The target is S23 ribosomal protein.

Target sequence: MIAWQKARELAKAVYLVATKGELSRDFGFRDQIRRSAVSVMANLAEGFERGRRTEFHQFISIAKSSCAELRSHLYLALDIGYLDQETFTRLHAMTEELSRILGGLRASVEKQKG

Starting antibody Fv, with heavy (HC) and light (LC) chains each numbered sequentially: VH: QVQLVQSGAEVKKPGASVKVSCKASGYTFTSHPINWVRQAPRQGLEWMGMITTNIGITRYAQKFKDRVTMTRDTSTSTVYMELSSLRSEDTAVYYCARIERISGGDIIMDYWGQGTLVTVSS VL: DIVMTQTPLSLSVTPGQPASISCRSSESLQISEGKNNLYWYLHKPGQPPQLLIYLASNRYSGVPDRFSGSGSGTDFTLKISRVEAEDVGVYYCMQKLLGTYTFGGGTKVEIK

Backbone model:
Amino acid sequence: MIAWQKARELAKAVYLVATKGELSRDFGFRDQIRRSAVSVMANLAEGFERGRRTEFHQFISIAKSSCAELRSHLYLALDIGYLDQETFTRLHAMTEELSRILGGLRASVEKQKG
Amino acid sequence: QVQLVQSGAEVKKPGASVKVSCKASGYTFTSHPINWVRQAPRQGLEWMGMITTNIGITRYAQKFKDRVTMTRDTSTSTVYMELSSLRSEDTAVYYCARIERISGGDIIMDYWGQGTLVTVSS
Amino acid sequence: DIVMTQTPLSLSVTPGQPASISCRSSESLQISEGKNNLYWYLHKPGQPPQLLIYLASNRYSGVPDRFSGSGSGTDFTLKISRVEAEDVGVYYCMQKLLGTYTFGGGTKVEIK
């Protein structure tokens, strides 16, 4: 599933960035940002494995919310000097792409309901 | 040109609250967080907290956490700092300062307001 | 909380002579090799504070080259190679670690 592969790439990127600089020393914030990133991938996997369209639609919605939460963390990280502009732009673009893919996937699942 | 213009001096009684404004101009307001820093008479500078102007997230120094509230109004490009339960030791000049991002991901305070004197006396 | 200690509390300097201000933090300010979250500000009478040095050793735009910063970890120094009359004011070191800011107590520089 393309959405899951993109979620995995995002989680990897967030984990690697979180090993560096001042962000790596803010354990509470680091844990929150990592948790948000993993949550996208985990909810997609769980929803897919349950095999019911209604449940999958619900887990996609949770995944999309986690992606938005991660994006909010990225804004704060930029504003307090944990990320430079280049890194923020890259990660932000990844969250935007994933959010669009999740929206399309959720709409596809909804269409199959009918 | 970047400019931060603060509200005028205030005199307050102990136990009251004060709300200081800081109006920004000459730049994209939502692109720069704002710090608040104060200086009591014959004392050094003291950081109070910051607010992100894009989404309104705040961080407060532990000393002020229970008494300070920072807000912003994007329609007027204005940040507010409200300090409650005022004491005589809160007599100080209060500054707003713009946070700027520089190359390499670091942040600095590049422009400061003119300062607002708040006097707390009975 | 990180404590920032400045010495001396004041300096009286003959114009043209060097000045040196020390700043010590209770915890390391080093965030990576060669990068320390330590800043120097000058507060001149009647003006808001102005940035001189960022990340321990980098002069901010427009700051004369007679100002230099050095140090790492917990010990930092601001040097003025030749003090001028316009350099009068209170100098503050400041740390910016983990989203919080702490100023040193300040060093008043005067011309004698």

All structures and binding effects described here are computed, and none is measured.

Q: What happens when the starting design receives HC I57V and LC I31P?

A: Predicted affinity falls. HC I57 in CDR-H2 originally rests against target L76, while LC I31 in CDR-L1 only grazes target G21, E22 and R25. The mutant cannot be placed reliably on the target. Shorter valine may lose reach, or proline may distort its loop. The starting design remains the running best.

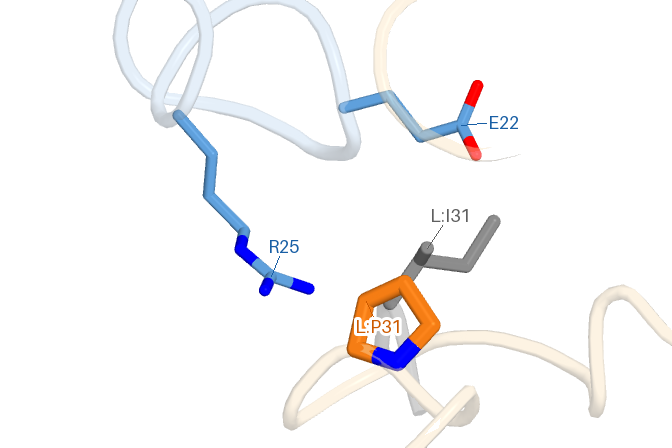
LC I31P near target E22 and R25, with the old side chain gray, the new one orange and target residues blue. Only one of the repeated predictions is pictured each time, with dashes for its possible hydrogen bonds; a bond that most other predictions lack is treated as absent in the text.

Q: How does LC K96Y fare?

A: The modelled interface deteriorates sharply, and the edit is dropped. This CDR-L3 lysine lies just within reach of target E22, and with tyrosine no dependable complex emerges. A bulky, neutral ring may suit the space beside that acid less well than a flexible, positive side chain.

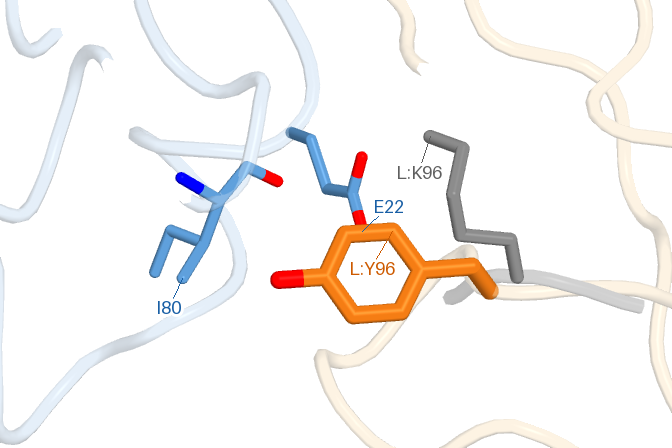
LC K96Y overlaid on the earlier pose, with target E22 and I80.

Q: What follows from pairing HC I57M with HC G105T?

A: Predicted affinity rises greatly. Methionine at HC 57 keeps the contact with target L76 and also reaches S72, plausibly because it is longer and more flexible. In CDR-H3, glycine only skimmed target G81, L83 and D84, whereas threonine supplies a side chain that settles against them. Either edit could drive the gain, and both enter the running best.

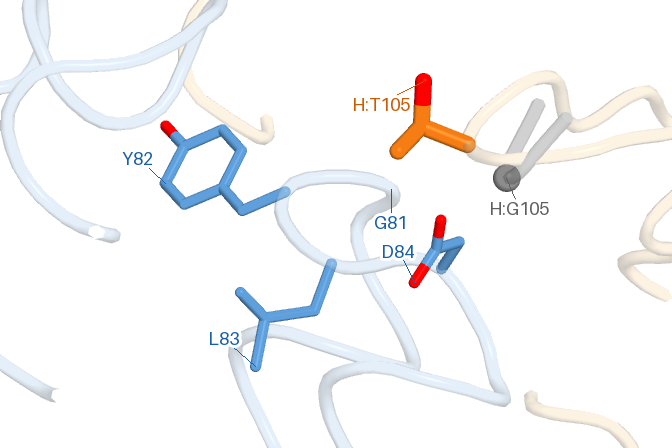
HC G105T beside target G81, Y82, L83 and D84.

Q: What do HC R101S and HC G104F do together?

A: They are predicted to diminish binding severely, so neither is kept. HC R101 lies against target L78 and hydrogen-bonds to the backbone of L78 and L83, while HC G104 brushes target L83, D84 and Q85. The mutant's placement is uncertain. Serine is probably too short to replace arginine, and phenylalanine may crowd the loop.

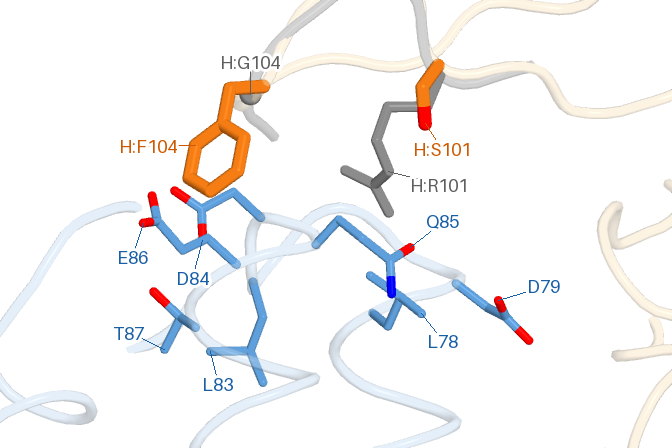
HC R101S and G104F overlaid on the earlier pose, near target L78, D79, L83, D84 and Q85.

Q: How does the mutant with HC T52A and HC I55Q compare?

A: Its modelled interface deteriorates, leaving the running best unchanged. Alanine at HC 52 still meets target D79. Glutamine at HC 55 retains target Y75 but gives up S72, and HC M50 loses its contact with target I80. Sparser packing along this helix may be the cause, though the edits cannot be judged separately.

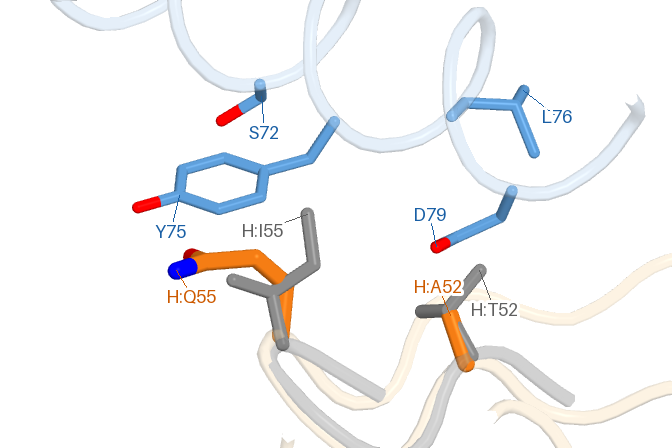
HC T52A and I55Q with target S72, Y75, L76 and D79.

Q: What is the effect of HC R101W plus LC N37H?

A: Predicted affinity falls steeply, and both edits are discarded. They replace the arginine that bonds to the target backbone at L78 and L83, and the CDR-L1 asparagine that hydrogen-bonds to target E22. No trustworthy pose results. Both new rings can form hydrogen bonds, but perhaps not with the geometry needed here.

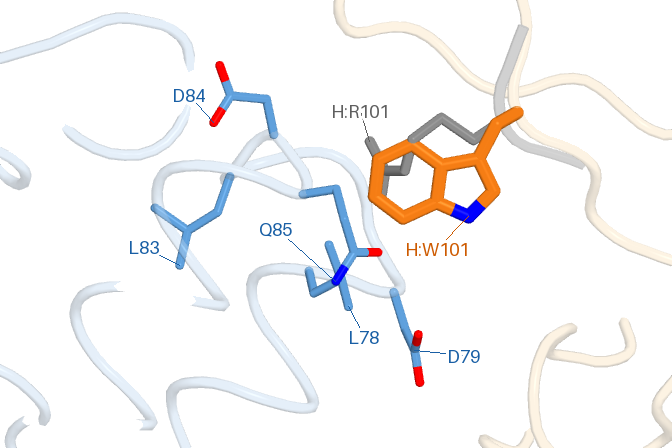
HC R101W overlaid on the earlier pose, near target L78, D79 and L83.

Q: What does HC I107L do on its own?

A: It is predicted to boost binding and joins the running best. Like isoleucine, leucine sits against target I80 and G81. Elsewhere, HC M50 gains a contact with target D79, and LC N37 loses its hydrogen bond to target E22. Leucine's different branching may fit this patch better, although the contacts alone do not explain the gain.

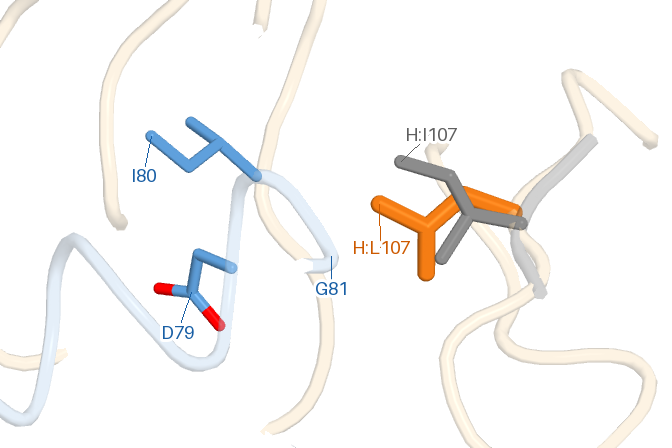
HC I107L next to target D79, I80 and G81.

Q: What comes of combining HC T105L and LC L98Q?

A: The modelled interface deteriorates, so the pair is set aside. Leucine at HC 105 keeps target L83 and D84 but loses G81. LC L98 had touched target R25 and D26 and made backbone hydrogen bonds to E22 and Y82; glutamine keeps only the R25 contact.

HC M50, T52 and N54 also lose contact with target D79, L76 and Y75, respectively. A new contact between HC R59 and target I80, and the restored bond from LC N37 to target E22, apparently do not compensate.

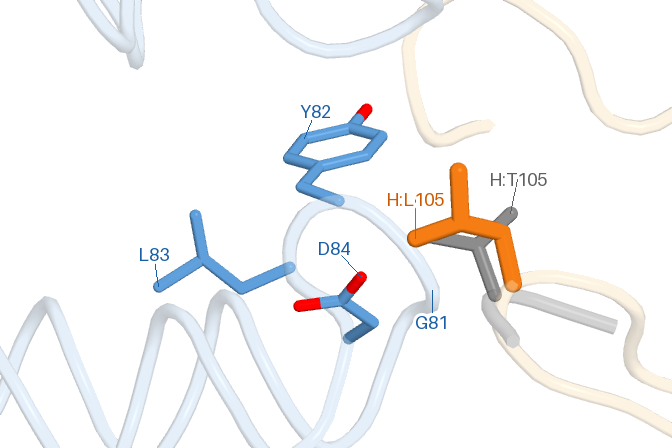
HC T105L with target G81, Y82, L83 and D84.

Q: How do HC P33K and HC M57N affect the design?

A: Predicted affinity falls far below that of the running best, which stands. HC P33 in CDR-H1 had pressed against target D79, and HC M57 against S72 and L76. The mutant has no reliable arrangement to inspect. Lysine may not fit despite the nearby acid, and polar asparagine may be a poor partner for leucine.

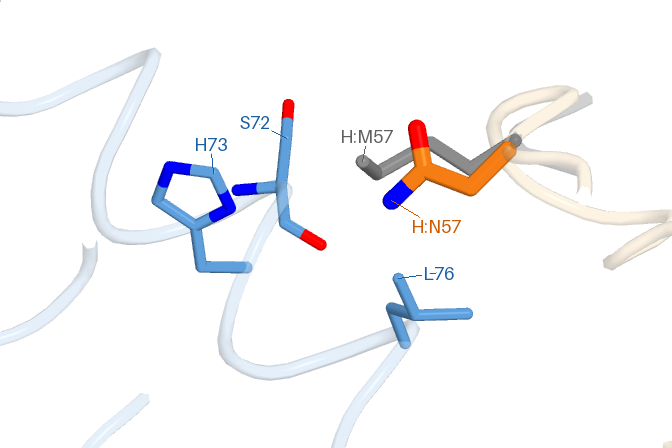
HC M57N overlaid on the earlier pose, with target S72, H73 and L76.

Q: What happens with HC R101Q alone?

A: This edit is predicted to diminish binding greatly and is not retained. Arginine had contacted target L78 and bonded to the L78 and L83 backbone; glutamine yields no convincing complex. Since the serine and tryptophan mutants also fare badly, the site probably relies on arginine's reach, charge and multiple hydrogen-bond donors.

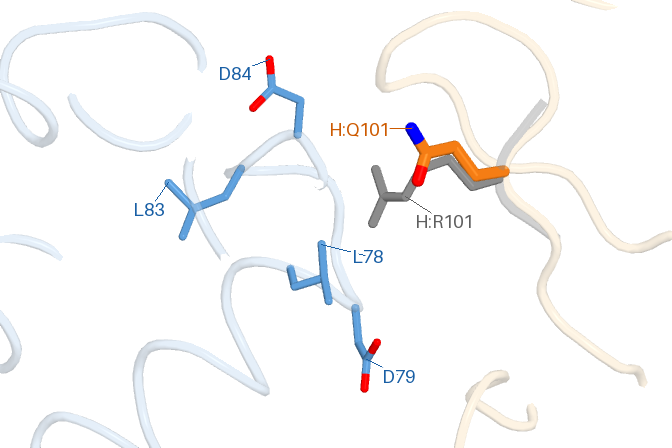
HC R101Q overlaid on the earlier pose, with target L78, D79, L83 and D84.

Q: Where does LC L98Y leave the design?

A: Predicted affinity holds about level, and the running best keeps leucine. Tyrosine preserves the contacts with target R25 and D26 and the backbone bond to E22, losing the one to Y82 but adding a hydrogen bond to R25. LC N37 regains its bond to target E22, while HC M50, T52 and R59 lose their links to target D79, L76 and Y82, respectively. Gains and losses seem to cancel.

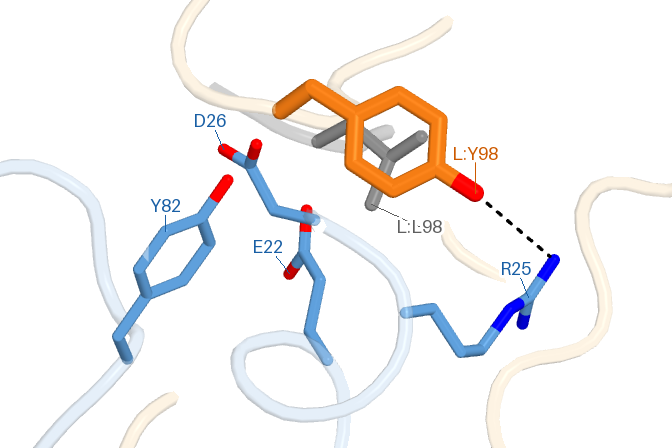
LC L98Y beside target E22, R25, D26 and Y82.

Q: What results from HC M50V together with LC K96R?

A: The modelled interface improves, and both edits are carried forward. HC M50 had rested on target D79 and I80, whereas valine merely grazes I80. LC K96 had by now formed a salt bridge with target E22 and a hydrogen bond to the I80 backbone; arginine only brushes E22, I80 and G81. These lighter contacts do not account for the improvement, and neither edit can be credited alone.

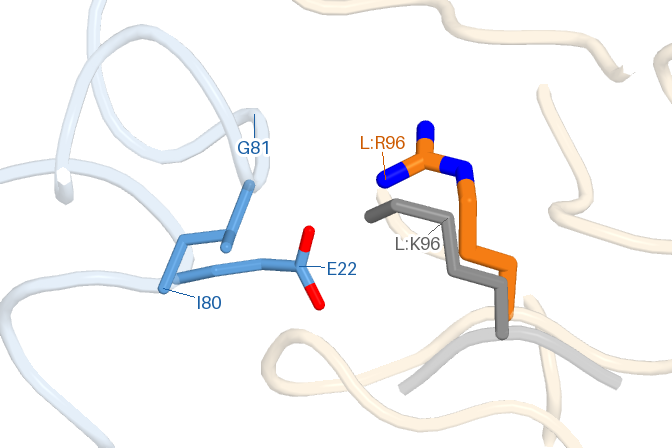
LC K96R near target E22, I80 and G81.

Q: How does a mutant carrying HC T52I and LC L98Q perform?

A: Predicted affinity falls sharply, so the running best stays. Isoleucine at HC 52 touches target L76 and D79, as threonine did. Glutamine at LC 98 keeps the backbone bond to target E22 but loses the one to Y82, along with packing against E22 and R25. HC R59 also loses its bond to target Y82. Both mutants containing LC L98Q suffer, which casts suspicion on glutamine without isolating it.

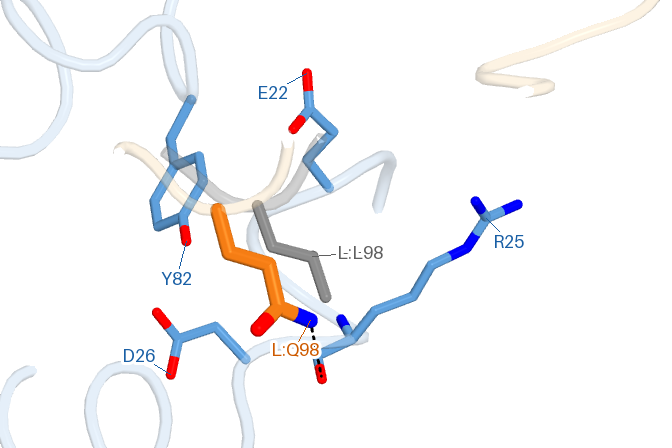
LC L98Q with target E22, R25, D26 and Y82.

Q: What changes with HC N54F and LC R96W?

A: The modelled interface deteriorates badly, and neither edit is adopted. Phenylalanine at HC 54 meets target Y75, as asparagine did. Tryptophan at LC 96 presses on target G81, which arginine only skimmed, and LC L98 loses its backbone bond to target E22. Together with LC K96Y, this suggests that aromatic rings are poorly tolerated at LC 96.

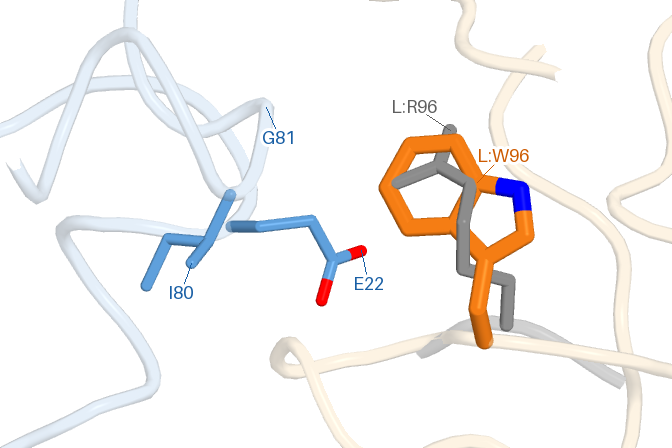
LC R96W beside target E22, I80 and G81.

The overall best design carries HC M50V, I57M, G105T and I107L with LC K96R. Its interface is confidently modelled, and its predicted binding is far better than the start's.

Final sequence: VH: QVQLVQSGAEVKKPGASVKVSCKASGYTFTSHPINWVRQAPRQGLEWMGVITTNIGMTRYAQKFKDRVTMTRDTSTSTVYMELSSLRSEDTAVYYCARIERISGTDLIMDYWGQGTLVTVSS VL: DIVMTQTPLSLSVTPGQPASISCRSSESLQISEGKNNLYWYLHKPGQPPQLLIYLASNRYSGVPDRFSGSGSGTDFTLKISRVEAEDVGVYYCMQRLLGTYTFGGGTKVEIK

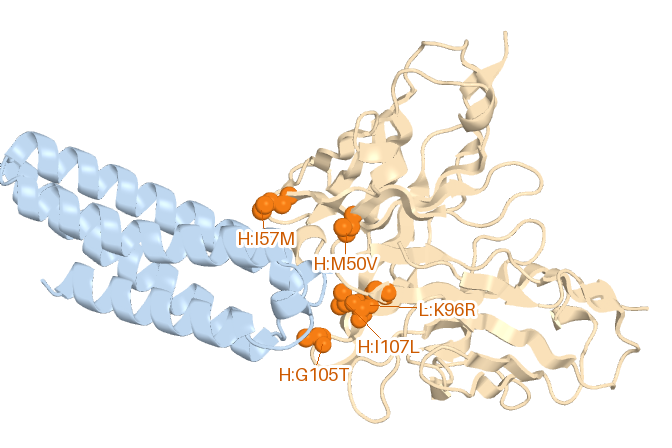
The whole final complex, with the target pale blue, the binder pale orange and side chains that differ from the start as orange spheres.

The predictions favor a binder that covers the target's helix from S72 to I80 and the loop after it. Arginine at HC 101, bonding to the target backbone at L78 and L83, is the clearest preference. Leucine is favored over isoleucine at HC 107, against target I80 and G81. Methionine at HC 57 and threonine at HC 105 are supported as a pair, while HC P33, T52, N54 and I55 complete the packing along the helix.

Near target E22, R25 and D26, the models favor leucine or tyrosine at LC 98 and a flexible, positive residue at LC 96, with arginine there supported alongside HC V50. HC R59 supplies a salt bridge to target D26 and a hydrogen bond to Y82. The predictions argue against replacing HC R101 or putting an aromatic ring at LC 96. Less certainly, because the evidence comes from paired edits, they disfavor shorter side chains at HC 57 and glutamine at HC 55 or LC 98.